Interviewer: The target is the cytotoxic translational repressor of a toxin-antitoxin stability system from Candidatus Kaiserbacteria: MEWTFFFSQQAEKFLAHRHLPDTFAIEPVRRAIQKLMGEVVAVDLRKTSGKWVNCYRVRTGKVRVIFSINFERYHVLIEVVDNRGSVYR

The starting nanobody, numbered sequentially along its chain, is: DVQLVESGGGLVNPGGSLRLSCAASGRTDSISTTGWFRQAPGKEREFVVAIYSNGSTLDAVSLEGRFTISRDNAKNTVYLQINSLRPEDTAVYYCASTPWYIVAPQLPVEYFDYWGQGTLVTVSS

Folding the sequences together gives this model.
């Protein structure tokens, strides 16, 4: 089954501003999904809390990706792509 | 919230061309993806083509590049250019939009939040 990735406008704009392809966010999220499904995969994956409760976070280089997963429909909602440790203003 | 109105349908001869328009109003700043769908008599509504806010497009492979989507941001209007029209292109054409940028091999109807009323294209046989 192939996963469908939905990007928020924030995530889409971040990637466009940095001239990054969507695969920049998709690849680490695919590894996170593999790990969540029980595969042995090297990925910096954590559950989030607060505003992003019920989401996961993956980090790649200086960037983090916050996303949620619907395992029944094979949908991933990529809510945030930003620099690690950023303070949102 | 978002309203979409299609126009430009009509009766055309085989081999001809037609340009459909989809005018958006309301919260148009929240649109990321606009797509065209069509529904021929007795068939399910099928994906034709989509355009993203970044200008990239996604085409249904089976349509052989005869359908081209474009956008005029100043008018909040998306166009569908249909070339080399065939009788099997006869359908009601719908425009639809969603706030999501969606990465998938095709975009089914359930991914779209807002729909126009449709415009009929009839290609004479």
């Amino acid at each position: 089954m192939e996963w469908t990735f939905f990007f928020s406008q924030q995530a889409e704009k971040f990637l466009a501003h940095r001239h990054l392809p969507d695969t920049f966010a998709i690849e680490p999220v695919r590894r996170a999904i593999q790990k969540l499904m029980g595969e042995v995969v090297a990925v910096d994956l954590r559950k989030t809390s607060g505003k992003w409760v019920n989401c996961y976070r993956v980090r790649t280089g200086k960037v983090r990706v916050i996303f949620s997963i619907n395992f029944e429909r094979y949908h991933v909602l990529i809510e945030v792509v930003d620099n690690r440790g950023s303070v949102y203003r | 919230d978002v309203q979409l109105v299609e126009s430009g349908g009509g009766l055309v001869n085989p081999g001809g061309s037609l340009r459909l328009s989809c005018a958006a109003s309301g919260r148009t700043d929240s649109i990321s993806t606009t797509g065209w769908f069509r529904q021929a008599p007795g068939k399910e509504r099928e994906f034709v083509v989509a355009i993203y806010s970044n200008g990239s497009t996604l085409d249904a492979v089976s349509l052989e590049g005869r359908f081209t989507i474009s956008r005029d941001n100043a008018k909040n209007t998306v166009y569908l250019q249909i070339n080399s029209l065939r009788p099997e292109d006869t359908a009601v054409y719908y425009c639809a939009s969603t706030p999501w940028y969606i990465v998938a091999p095709q975009l089914p109807v359930e991914y779209f939040d807002y729909w126009g009323q449709g415009t009929l294209v009839t290609v004479s046989s």

Designer: All structures and binding outcomes here are computed, with no experimental measurement behind them.

Interviewer: The first step pairs Asn54Phe in CDR2 with Tyr111His in CDR3. Is the predicted effect on affinity positive, negative or null?

Designer: Most likely negative, and strongly so. Phe54 makes fuller contact with the target's Glu12 than asparagine does. His111 still rests against target Thr4 and Phe6, but lacks the tyrosine's hydrogen bonds to Thr4 and His75 and its packing against His75. Either substitution could be responsible, and the starting design remains the current lead.

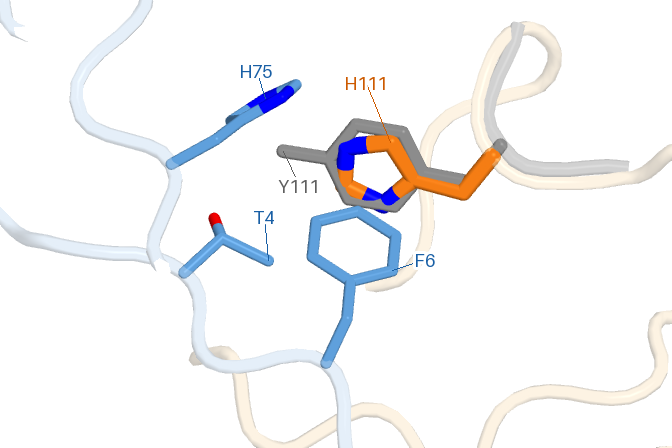
Tyr111His near target Thr4, Phe6 and His75, with the old side chain gray, the new one orange and target residues blue. Only one of the repeated predictions is pictured each time, with dashes for its possible hydrogen bonds; a bond that most other predictions lack is treated as absent in the text.

Interviewer: True or false: Leu58Lys, in CDR2, is predicted to favor binding relative to the current lead.

Designer: True, and it is carried forward. Neither side chain makes lasting contact with the target, though the binder's Pro105 now settles against target Glu2. Lysine may suit an exposed site better than leucine, but any benefit appears indirect.

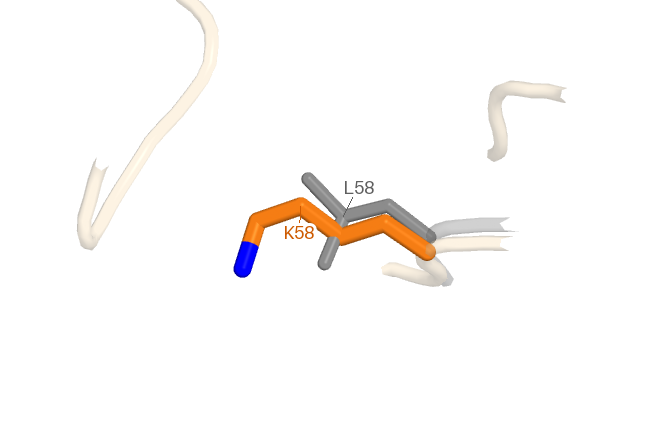
Leu58Lys, with no target residue close enough to draw.

Interviewer: Should Pro105Ser, in CDR3, be considered a gain-of-binding variant?

Designer: Yes, it gains predicted binding and joins the current lead. Proline lies against the target's Glu2, whereas serine hydrogen-bonds to it. A polar side chain may suit that acidic neighbor, and removing proline may also free the backbone.

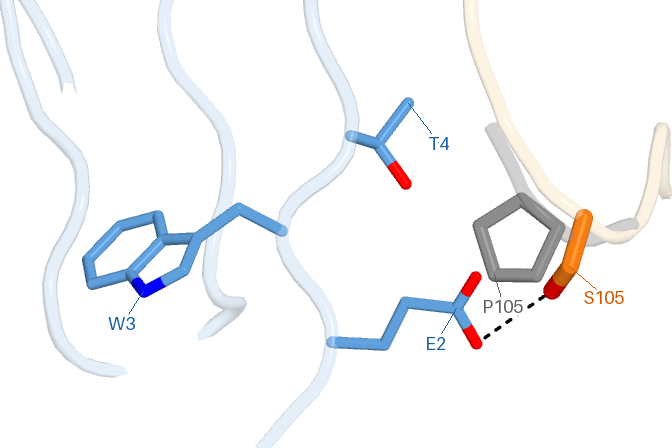
Pro105Ser beside target Glu2, Trp3 and Thr4.

Interviewer: Do Pro108Lys and Val109Ala, together in CDR3, improve predicted binding?

Designer: Yes, and both are kept. Neither position holds a steady target contact before or after, and the binder's Tyr111 even loses its hydrogen bond to target His75. The contacts don't explain the gain, and the substitutions' contributions can't be separated.

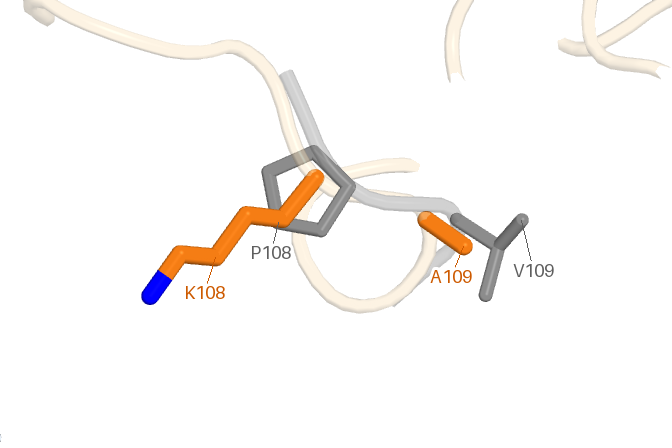
Pro108Lys and Val109Ala, with no target residue within drawing range.

Interviewer: How would you rate Tyr101Val, in CDR3, for predicted affinity?

Designer: Negative, most likely, so tyrosine stays. Valine preserves the backbone hydrogen bond with target Phe7 and the contact with Glu12, but loses the packing against Phe7 and Asp22 and the hydrogen bond to Asp22. The binder's Ser32 and Ser53 also release target Glu12, with Ser32 bonding to Gln9 instead. Tyrosine's reach and hydroxyl probably both help here.

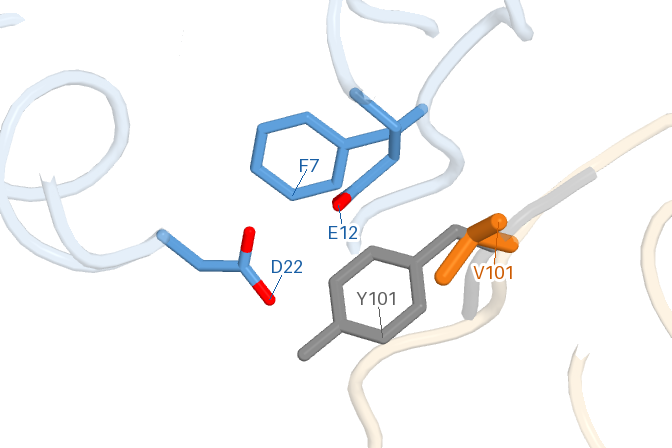
Tyr101Val among target Phe7, Glu12 and Asp22.

Interviewer: True or false: the neighboring substitution, Ile102Phe, would favor binding.

Designer: False; it is predicted to weaken binding sharply and is dropped. Both side chains lie against the target's Phe6, but the binder's Tyr101 loses its packing with target Asp22. The bulkier ring may push the loop out of its best fit.

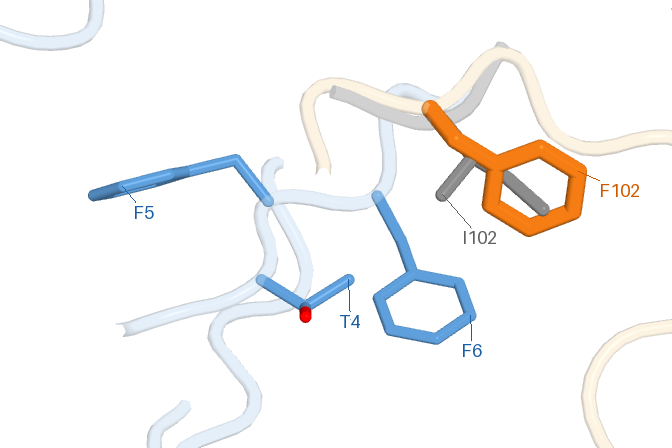
Ile102Phe alongside target Thr4, Phe5 and Phe6.

Interviewer: Does Val103Lys, also in CDR3, count as a gain-of-binding variant?

Designer: No, it loses a great deal of predicted binding and is discarded. Valine forms a backbone hydrogen bond with target Phe5 and nestles among Phe7, Asp22 and Ile26. With lysine, the binder can't be placed reliably. A long, charged side chain probably fits poorly in this partly hydrophobic spot, despite the nearby aspartate.

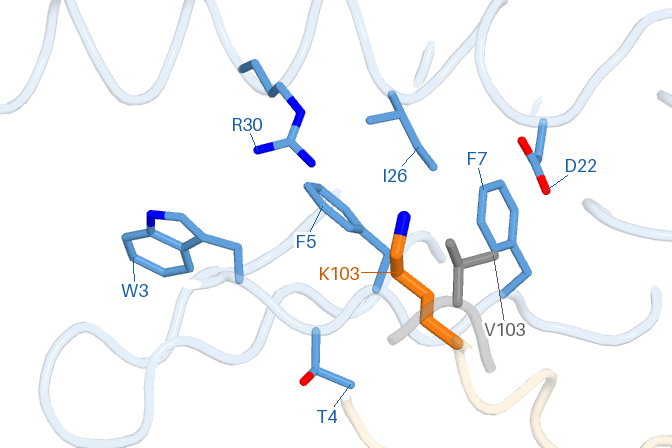
Val103Lys, overlaid on the earlier design's pose, near target Phe5, Phe7, Asp22 and Ile26.

Interviewer: Does Ser30Asp, in CDR1, improve binding?

Designer: No, it's predicted to be roughly neutral, so serine stays. Both residues only graze the target's Gln9, which suggests the added charge has little to act on.

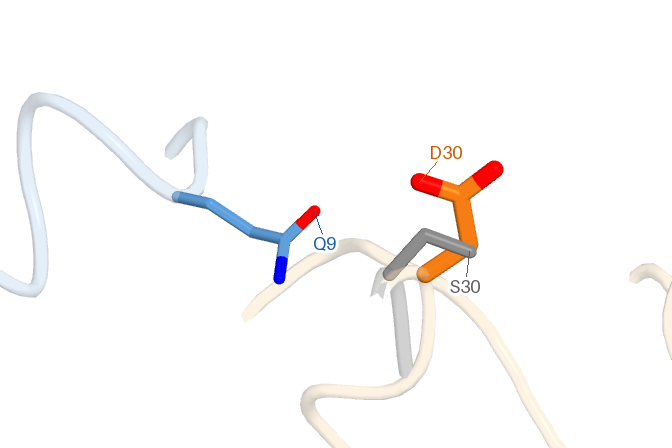
Ser30Asp near target Gln9.

Interviewer: Rate the CDR3 pair Trp100His and Ile102Ser for predicted affinity.

Designer: Strongly negative, most likely, and neither is kept. In the current lead, Trp100 spreads across target Phe6, Phe7, Ser8 and Leu77, while Ile102 also covers Phe6. The variant has no trustworthy binding arrangement. Smaller, more polar residues probably leave too little hydrophobic surface, though the blame can't be divided.

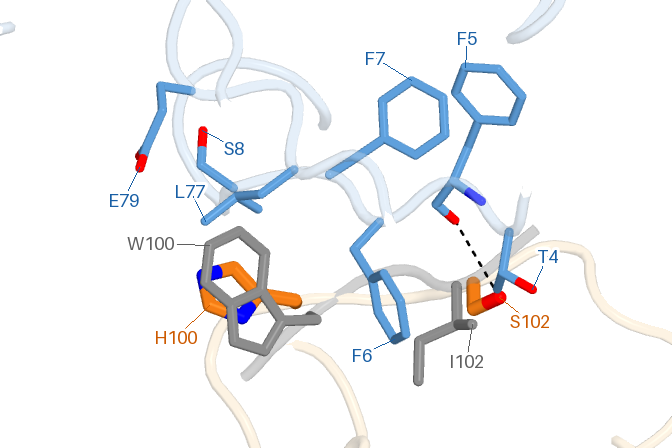
Trp100His and Ile102Ser facing target Phe6, Phe7, Ser8 and Leu77.

Interviewer: True or false: Val103Ile with Tyr111Thr would favor binding.

Designer: False; the prediction is much worse, and both are dropped. Ile103 still meets target Phe7 and Asp22, but loses Ile26 and the backbone bond to Phe5. Thr111 retains only target Phe6, giving up Thr4 and His75. Hydrogen bonds from the binder's Asp29 to target Gln9, and from its Ser32 and Ser53 to Glu12, also disappear. The binder's Ser32 now bonds to target Gln9, and its Gln106 rests against Thr4. The interface seems to shift broadly, and either substitution could be the cause.

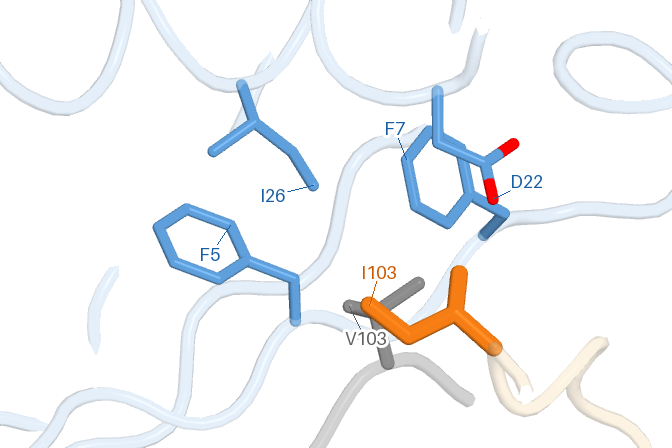
Val103Ile among target Phe5, Phe7, Asp22 and Ile26.

Interviewer: Should Ser30Gly be considered a gain-of-binding variant?

Designer: No, predicted binding is about level, and the current lead stands. Glycine brushes target Gln9 just as serine and aspartate do, so this side chain appears dispensable.

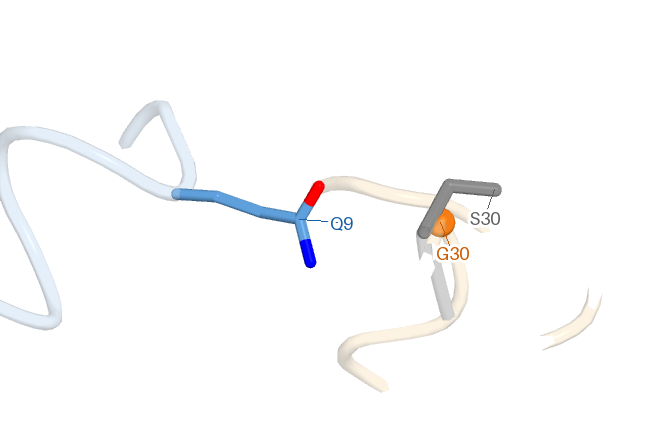
Ser30Gly beside target Gln9.

Interviewer: Does Ser53Gln, in CDR2, improve predicted binding?

Designer: No, it's roughly neutral and isn't adopted. Serine's hydrogen bond to target Glu12 gives way to glancing contacts with Gln9 and Glu12. That bond may be worth little alone, perhaps because water can replace it.

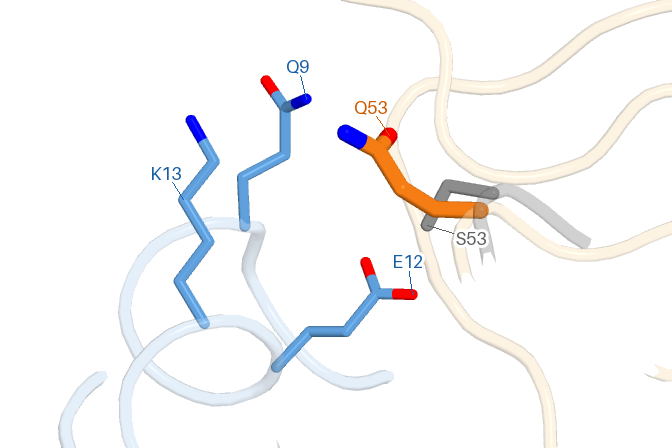
Ser53Gln near target Gln9, Glu12 and Lys13.

Interviewer: Is Ala104Phe, in CDR3, positive, negative or null for predicted affinity?

Designer: Negative, most likely, by a wide margin, so alanine stays. Alanine sits against the target's Thr4, which phenylalanine only skims, and the binder's Tyr111 loses its packing with target His75. There is probably too little room for a ring.

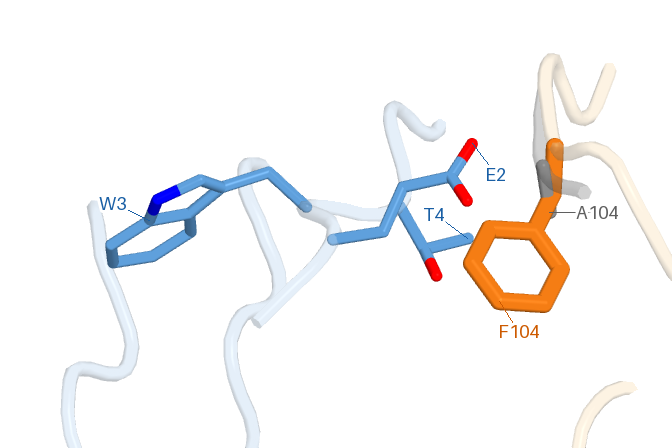
Ala104Phe beside target Glu2, Trp3 and Thr4.

Interviewer: True or false: Trp100Tyr with Glu110Arg, both in CDR3, would favor binding.

Designer: False; predicted binding is essentially unaffected, and neither is carried forward. Tyr100 covers target Phe6, Ser8 and Leu77 but misses Phe7. Glu110 lightly touches target His75, whereas Arg110 comes near the similarly charged target Arg73. Tyrosine seems a workable stand-in for tryptophan, although the two substitutions could be offsetting each other.

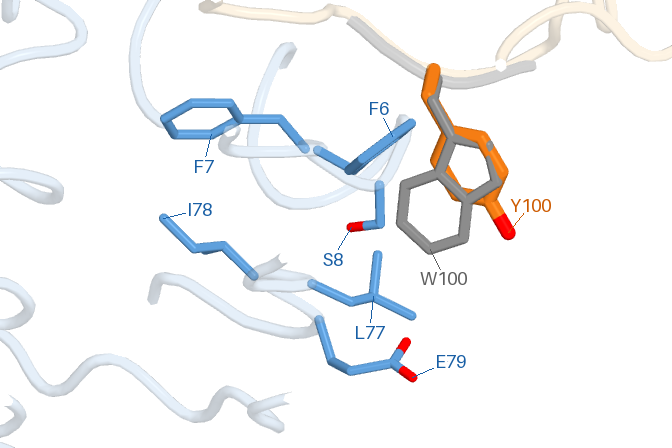
Trp100Tyr facing target Phe6, Phe7, Ser8 and Leu77.

Interviewer: Is Ile102Tyr a gain-of-binding variant?

Designer: No, it brings a large predicted loss, so isoleucine stays. Isoleucine fits against the target's Phe6, while the tyrosine variant can't be positioned with any certainty. Together with the phenylalanine result, this suggests aromatic rings are the wrong shape for the site.

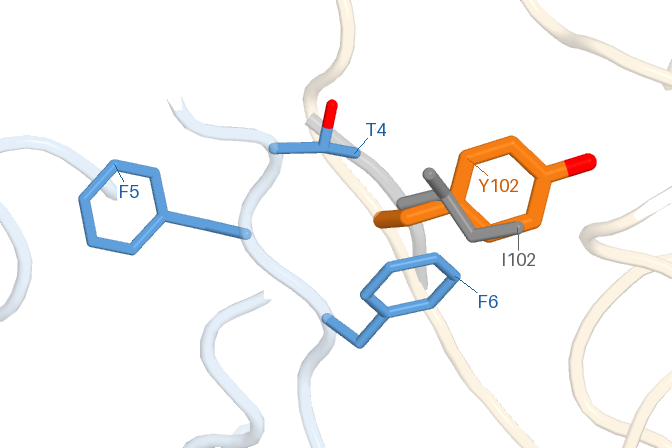
Ile102Tyr alongside target Thr4, Phe5 and Phe6.

Interviewer: Does Ser105Tyr improve binding?

Designer: No, it's expected to be roughly neutral, and serine is retained. Tyrosine leans against target Glu2 instead of hydrogen-bonding to it. That bond therefore seems optional, and serine's earlier gain may owe something to removing proline.

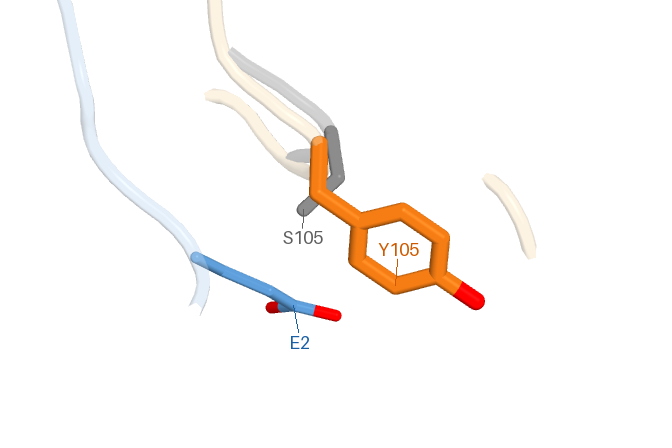
Ser105Tyr next to target Glu2.

Interviewer: Which design comes out best overall?

Designer: The one carrying Leu58Lys, Pro105Ser, Pro108Lys and Val109Ala. It is predicted to bind far better than the starting nanobody, with a confidently modelled interface: DVQLVESGGGLVNPGGSLRLSCAASGRTDSISTTGWFRQAPGKEREFVVAIYSNGSTKDAVSLEGRFTISRDNAKNTVYLQINSLRPEDTAVYYCASTPWYIVASQLKAEYFDYWGQGTLVTVSS

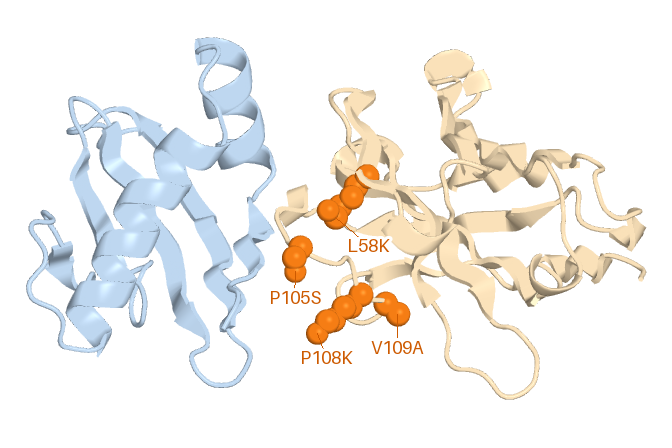
The whole final complex, with the target pale blue, the binder pale orange and side chains that differ from the start as orange spheres.

Interviewer: What does this target want from a binder?

Designer: The predictions favor a CDR3 that runs along the target's strand from Thr4 to Phe7, with binder residues 101 and 103 making backbone hydrogen bonds to target Phe7 and Phe5. On the binder, they favor a large aromatic at 100 over target Phe6 and Leu77, tyrosine at 101 reaching target Asp22, isoleucine at 102, compact valine at 103 and small alanine at 104. Tyrosine at 111, against target Thr4, Phe6 and His75, also looks worth keeping, though it is only replaced alongside other substitutions.

Binder positions 30 and 53 are more forgiving, and 105 takes serine or tyrosine near target Glu2. The predicted gains come at the edge of the interface or away from it, with the central residues left intact. The substitutions to avoid are aromatic rings at 102 or 104, lysine at 103, and those that shrink the side chains covering the target's strand.